Fitting a nanobody to a Pseudomonas DUF2922 protein

A protein surface that mixes small hydrophobic side chains with acids and bases poses an awkward chemical problem. Covering the greasy parts pushes water away from the charges next to them, and a binder has to repay that cost with polar partners of its own. The target here, a DUF2922 domain-containing protein from Pseudomonas, offered such a surface to a nanobody. Every structure and every effect on binding described below was predicted by computer, and none was measured.

The target sequence was: MSQDRFIVSFIADGQPDSRVLAGDTETLSPEEAEALLRVTFTELKSLKISDVQVQKRTKPNETEHDVPGHFKQP

The starting nanobody was: EVQLVESGGGLVQPGRSLTLSCAASGFTSDIPQMGWYRQAPGKQRELVAAIVFDLTLYADSVKGRFTISRDNAKNSIYLQMNSLRPEDTALYYCAAADEEDLTRDYWGQGTQVTVSS

Folding the sequences together gives this model.
């Protein structure tokens, strides 16, 4: 089952929100996550984003040797 | 202060290749986000490819055909476009995020890519 790999929680213009980002990286820092949010979701580009927290999702399938570096569109 | 200069666009036949270049100046450190966007007549501007720190992102329509790369010594990014199709015809823009305010982008003036037989 192919899933987006990170849940990113944040505050945008005072409102709590969260999005799922796909990534083939082992880790995703809050700074990287904010930049990816702004690139991926155009409605977020101009908002003040704070309190970014990143949670990595556990892979459901261990039999795959996937190619790193893939991102998925919403 | 910050300037982005694109080059490399042109008119090519389907199946051919082009390399776009974007030189950035006025930045004092590694640029956290740079990328290529395109806009065809009558369509909205869309992301083509971006580098966010060490991560790359591609639109599904160009995966496997386009490759973004960066030369940090020259503060430049490149877009290698292979197997070009008529639907790749667009004005291609280089963009970079501001070093201190990710809500602001700097944009180049664009370079035209036209794929036509």
């Amino acid at each position: 089952m192919s899933q987006d790999r990170f849940i990113v929680s944040f505050i945008a213009d005072g409102q709590p929100d969260s999005r799922v980002l796909a990534g083939d990286t082992e880790t995703l820092s809050p700074e990287e996550a904010e930049a990816l949010l702004r690139v991926t979701f155009t409605e977020l580009k101009s908002l003040k984003i704070s309190d970014v927290q990143v949670q990595k999702r556990t892979k459901p399938n261990e039999t795959e040797h996937d190619v790193p570096g893939h991102f998925k569109q919403p | 202060e910050v300037q982005l200069v694109e080059s490399g666009g042109g008119l090519v036949q389907p199946g051919r290749s082009l390399t776009l270049s974007c030189a950035a100046s006025g930045f004092t450190s590694d640029i956290p986000q740079m990328g290529w966007y395109r806009q065809a007549p009558g369509k909205q501007r869309e992301l083509v490819a971006a580098i966010v720190f060490d991560l790359t992102l591609y639109a599904d329509s160009v995966k496997g055909r386009f490759t973004i790369s960066r030369d940090n010594a020259k503060n430049s990014i490149y877009l290698q476009m292979n197997s070009l199709r008529p639907e790749d015809t667009a004005l291609y823009y280089c963009a970079a995020a501001d070093e201190e305010d990710l809500t602001r982008d700097y944009w180049g003036q664009g370079t035209q890519v036209t794929v036509s037989s």

At each step, a script made one or more swaps in the parent sequence, meaning the best design so far, and the variant was compared with that parent. Swaps always refer to the nanobody, whose binding loops are CDR1, CDR2 and CDR3. Residues are numbered sequentially along each chain, without an antibody numbering scheme.

The first step, F53L+A59L in CDR2, ranked lower than the start. It exchanged an aromatic ring for a branched side chain and enlarged an alanine. Neither the start nor the variant could be placed reliably on the target, so no contact explained the drop.

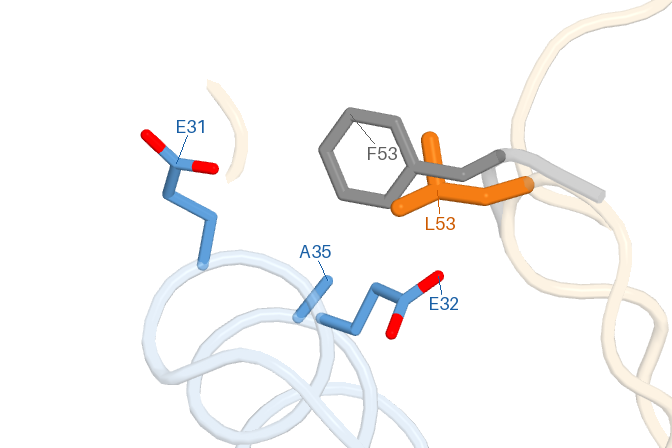
F53L beside target Glu31, Glu32 and Ala35, with the old side chain in gray, the new one in orange and target residues in blue. Dashes in these pictures mark polar contacts in a single prediction; the text goes by what most predictions agree on, which may be fewer bonds.

T56I+L57N, also in CDR2, left the ranking about where it was. The pair reversed the order of a polar and a hydrophobic side chain in the loop. The binding geometry remained uncertain, and the parent sequence was kept.

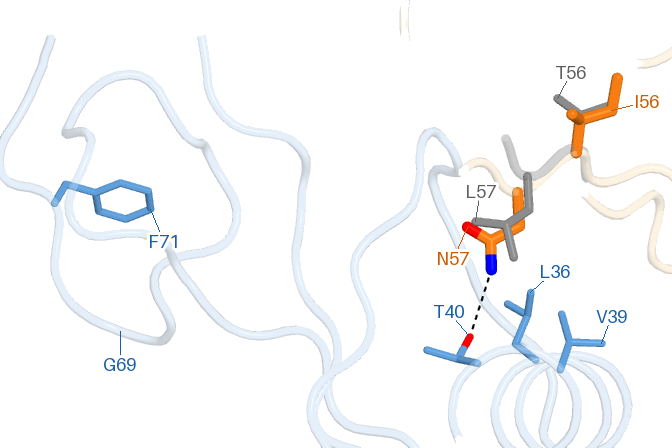
T56I+L57N with target Leu36, Val39, Thr40, Gly69 and Phe71.

F53Y on its own was computed to be neutral. Tyrosine preserved the CDR2 ring and added a hydroxyl at its tip, but that did not settle the nanobody into a trustworthy position, and the swap was set aside.

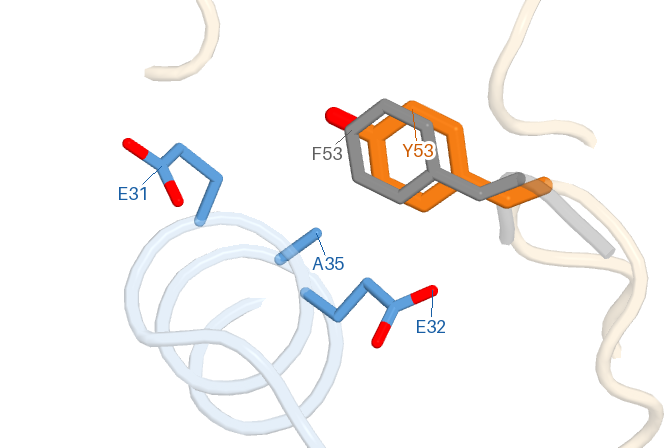
F53Y with target Glu31, Glu32 and Ala35.

In CDR3, A97H+T103D was computed to be unfavorable. It put a bulky imidazole in place of a methyl group and added an acid to a loop already rich in acids. With no dependable model of either complex, the cost could not be assigned to one swap.

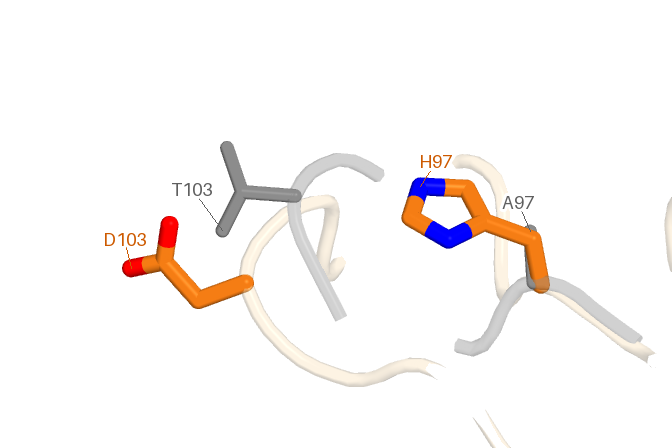
A97H+T103D, with the old binder laid onto the new pose and no target residue near enough to draw.

T56I alone made no real difference to the ranking and was not kept. Isoleucine retained the branched shape of threonine while giving up its hydroxyl, and the new CDR2 side chain found no consistent partner on the target.

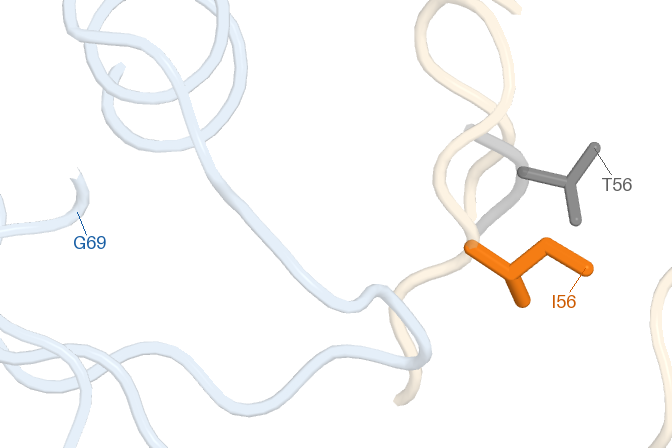
T56I with target Gly69.

The pair V52A+L102T ranked lower. Both swaps removed hydrophobic surface, one from CDR2 and one from CDR3. That may have left less to bury against the target, though the placement was too uncertain to confirm it.

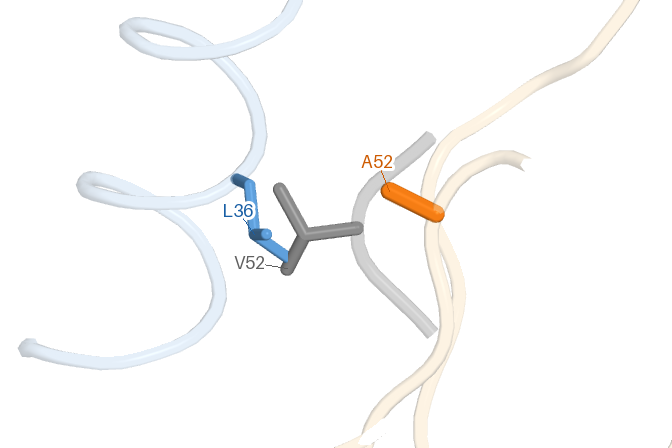
V52A with target Leu36, the old binder laid onto the new pose.

F53R+D105M also came out as computationally unfavorable. It added a positive charge to CDR2 and took a negative one from CDR3. No reliable complex emerged to explain the result, but making the nanobody more positive in this way did not help.

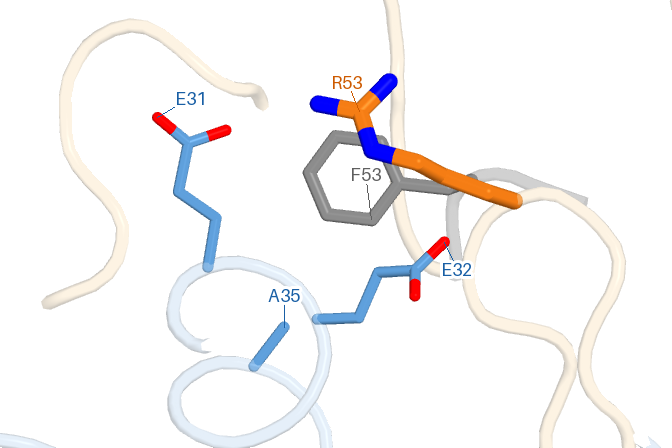
F53R with target Glu31, Glu32 and Ala35.

D54R in CDR2 ranked higher and became the parent sequence. Where the Asp54 design had no well-defined position, Arg54 formed a salt bridge with target Glu32. It also hydrogen-bonded to target Thr25, Gln73 and the backbone of Thr27, and lay against Gln73. Aspartate is short and would tend to repel a nearby glutamate, whereas arginine carries a positive, hydrogen-bond-donating group on a long arm. That combination probably let it tie the target's helix and the adjoining loop to one point on the nanobody.

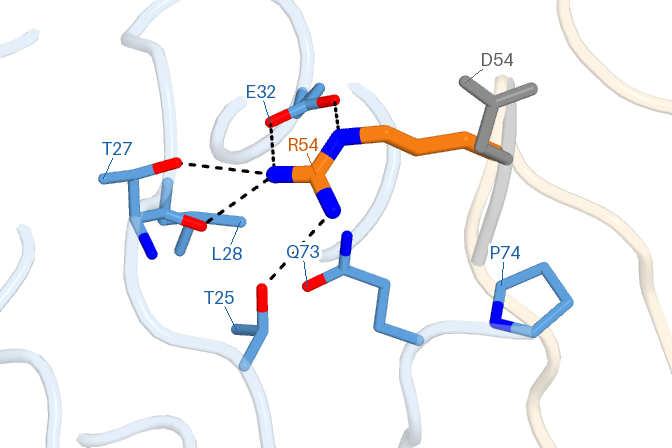
D54R with target Thr25, Thr27, Leu28, Glu32, Gln73 and Pro74.

A97M in CDR3 ranked about level with this new parent. Ala97 had made no lasting contact, and the longer methionine reached target Ala35. Meanwhile, nanobody Leu57 lost its packing against target Val39. The gain and the loss may have cancelled, and the swap was not retained.

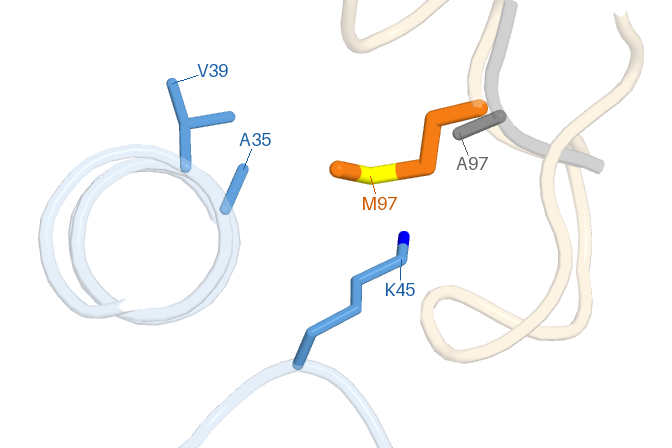
A97M with target Ala35, Val39 and Lys45.

F53Y+D105P ranked far lower. In the parent, Phe53 rested against target Glu31, Glu32 and Ala35, while Asp105 in CDR3 formed a salt bridge with target Lys45. The variant could no longer be placed reliably. Proline was the likelier culprit, since it removes the charge and constrains the backbone, but this step did not separate the swaps.

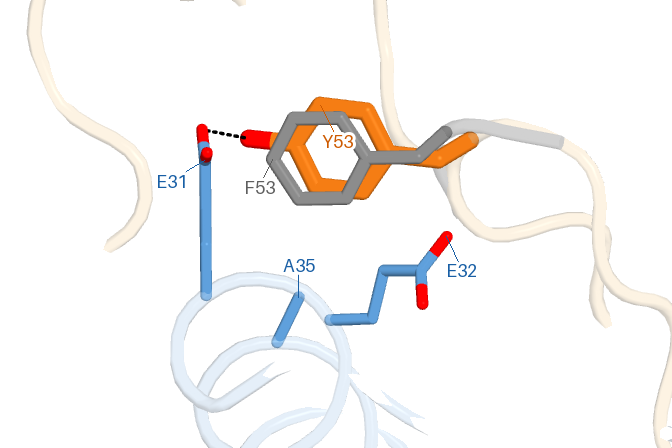
F53Y with target Glu31, Glu32 and Ala35.

The computed effect of F53Y+T56I was negligible. Tyr53 kept the ring's packing and added a hydrogen bond to target Glu31, while position 56 lost a backbone-to-backbone hydrogen bond with target Lys72. The parent stayed as it was, although the tolerance of tyrosine here strengthened the suspicion against proline in the previous step.

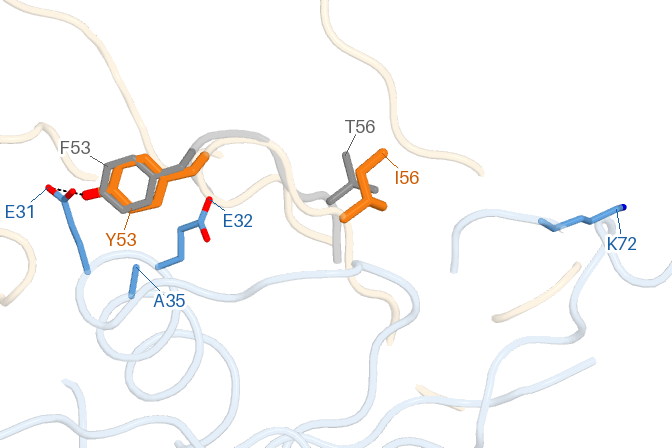
F53Y+T56I with target Glu31, Glu32, Ala35 and Lys72.

L55S+E99L was computed to be favorable, and both swaps were carried forward. Leu55 in CDR2 had leaned on Phe71 and Gln73 near the end of the target chain, whereas the smaller Ser55 sat against Leu36 in the target's helix. Nearby, Arg54 gained packing against target Thr25, and the backbone of Thr56 gained a hydrogen bond to target Asp24. Position 99 in CDR3 had no persistent contact before or after. A smaller residue may have seated CDR2 better, or shedding a negative charge may have suited this acidic site; the pair left both explanations open.

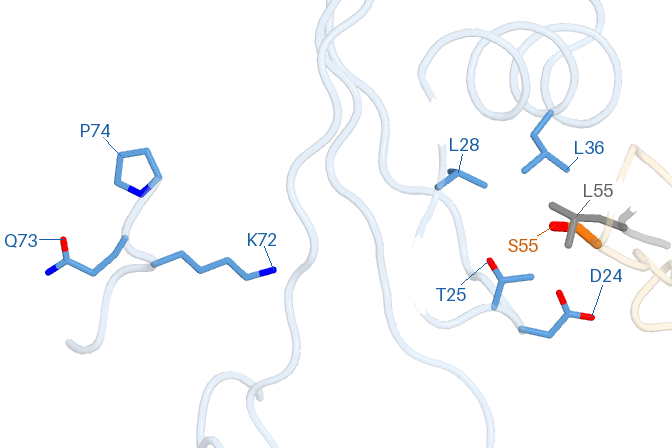
L55S with target Asp24, Thr25, Leu28, Leu36, Lys72, Gln73 and Pro74.

With R54Y+T56D, the design ranked much lower. Arg54 had been pairing with target Glu32, bonding to the backbone of Thr27 and lying against Thr25. Thr56 had held target Asp24 through both its backbone and its side chain. The variant had no credible binding geometry. Tyrosine cannot replace a salt bridge, and aspartate would bring an acid up to another acid, so either swap could have done the damage.

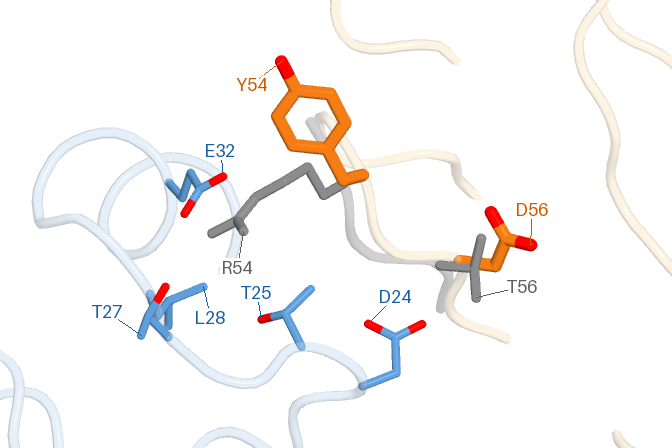
R54Y+T56D laid onto the earlier design's pose, with target Asp24, Thr25, Thr27, Leu28 and Glu32.

P32V+F53Y ranked higher and became the new parent sequence. The contacts did not explain why. Neither proline nor valine at CDR1 position 32 touched the target consistently, and Tyr53 lay against target Glu32 and Ala35 without the Glu31 contact that Phe53 had made. Since F53Y alone had been neutral earlier, an indirect effect of valine on loop shape was plausible, but tyrosine might also have behaved differently in this parent.

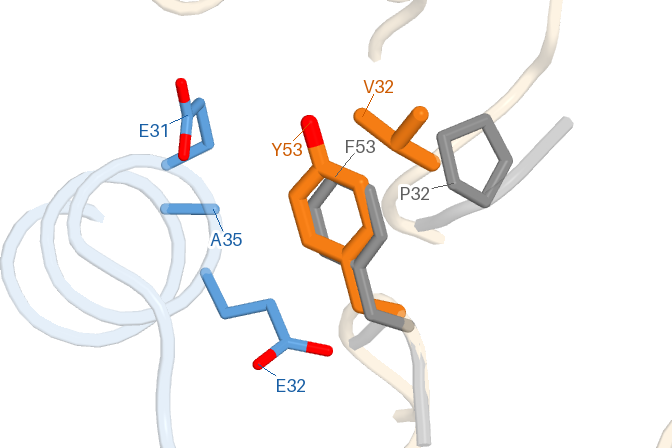
P32V+F53Y with target Glu31, Glu32 and Ala35.

The CDR3 pair L102Q+D105Q was computed to be strongly unfavorable. Leu102 had covered target Ala35 and used its backbone to hydrogen-bond to target Lys45, while Asp105 lay along that lysine and formed a salt bridge with it. Neither glutamine held on to the target, and the nanobody shifted position. Glutamine offers neither leucine's greasy surface nor aspartate's charge, so the pair probably removed the loop's anchorage.

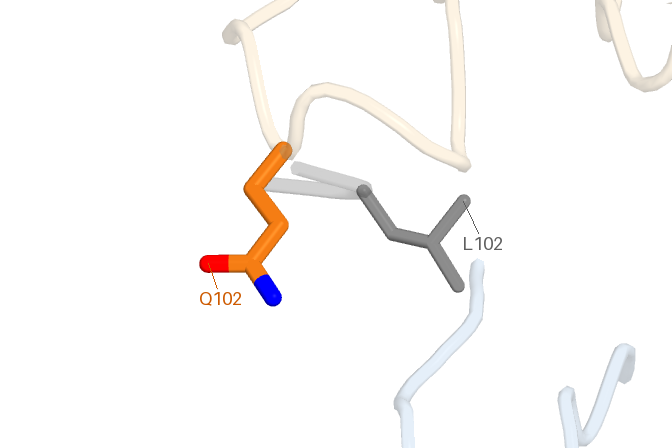
L102Q, with the old binder laid onto the new pose and no target residue near enough to draw.

A50L+V52Y in CDR2 ranked far below the parent. Ala50 had only grazed target Val39, and Val52 had nestled against target Ala35, Leu36 and Val39. With both side chains enlarged, the complex became uncertain. The likely reason was crowding, as valine already met this hydrophobic patch and extra bulk could have held the rest of the loop away.

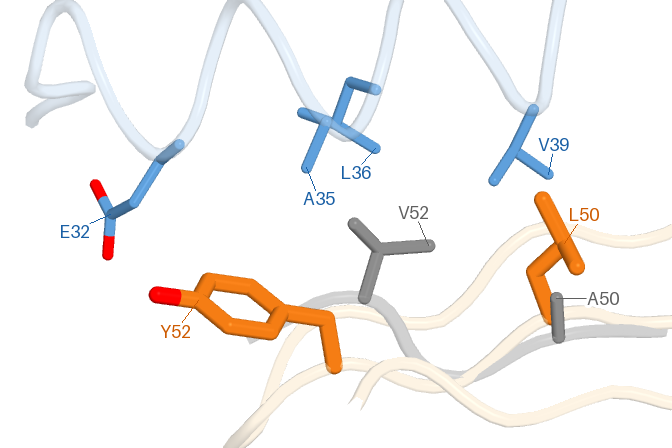
A50L+V52Y laid onto the earlier design's pose, with target Glu32, Ala35, Leu36 and Val39.

S55G+T103S likewise ranked far lower. Ser55 had touched target Leu36, and Thr103 in CDR3 had rested against target Ser46. Trimming both left no reliable arrangement on the target. Glycine may have loosened CDR2, or the threonine methyl group may have supplied useful packing, and their shares could not be told apart.

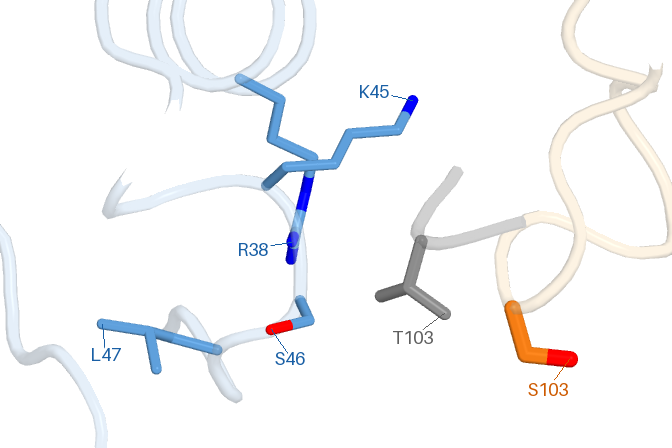
T103S laid onto the earlier design's pose, with target Arg38, Lys45, Ser46 and Leu47.

Q33A+A97M was computed to be favorable and was kept. In CDR1, Gln33 had pressed against target Val39, which Ala33 only brushed. In CDR3, Ala97 had been at the edge of contact with target Lys45, and Met97 now reached target Ala35. Nanobody Leu102 traded its packing against Ala35 for target Arg38. A97M alone had been neutral in an earlier parent, so the smaller residue at 33 may have made room for methionine, although the intervening swaps or Q33A itself could also have accounted for the gain.

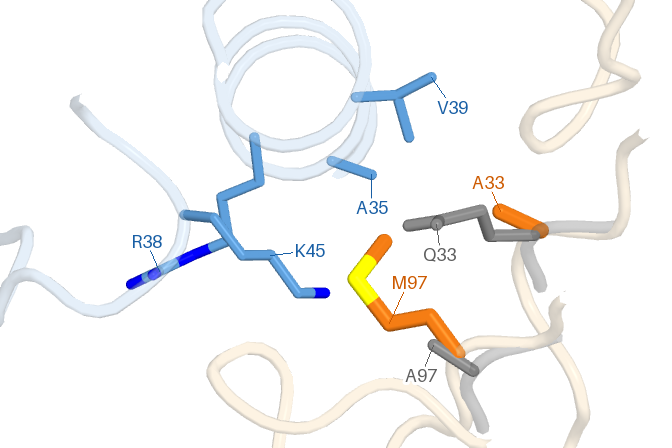
Q33A+A97M with target Ala35, Arg38, Val39 and Lys45.

That design was the best overall. It carried P32V+Q33A+F53Y+D54R+L55S+A97M+E99L, ranked far higher than the start, and had a confidently predicted interface.

Its sequence was: EVQLVESGGGLVQPGRSLTLSCAASGFTSDIVAMGWYRQAPGKQRELVAAIVYRSTLYADSVKGRFTISRDNAKNSIYLQMNSLRPEDTALYYCAAMDLEDLTRDYWGQGTQVTVSS

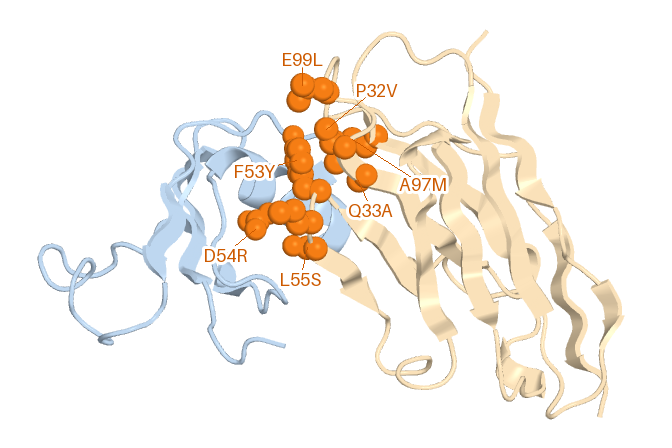
The whole final complex, with the target in pale blue, the binder in pale orange and the side chains that differ from the start as orange spheres.

For this target, the predictions favored a binder that covered the hydrophobic face of the helix and answered the charges on either side. CDR2 carried most of the interface. The clearest preference was for arginine at 54, which paired with target Glu32, hydrogen-bonded to Thr27 and lay against Thr25. A compact Val52 met target Ala35, Leu36 and Val39, with Leu57 sharing Leu36 and Val39 and a small Ser55 touching Leu36. An aromatic ring at 53 covered target Glu31, Glu32 and Ala35, and in the final model its tyrosine hydrogen-bonded to Glu31. The backbone of an uncharged Thr56 held target Asp24.

In CDR3, the favored design had methionine at 97 on target Ala35, accompanied by alanine at CDR1 position 33. A hydrophobic Leu102 lay along target Glu34 and Arg38, Thr103 met target Ser46, and an acidic Asp105 joined the backbone of Leu102 in holding target Lys45.

The warnings all came from paired swaps, so they applied most safely to the pairs. The predictions disfavored enlarging 50 and 52, trimming 55 and 103, replacing Arg54 while putting an acid at 56, and exchanging Leu102 and Asp105 for neutral polar residues. Overall, they favored modestly sized hydrophobic side chains over the middle of the helix, a positive charge facing target Glu32 and a negative charge facing target Lys45.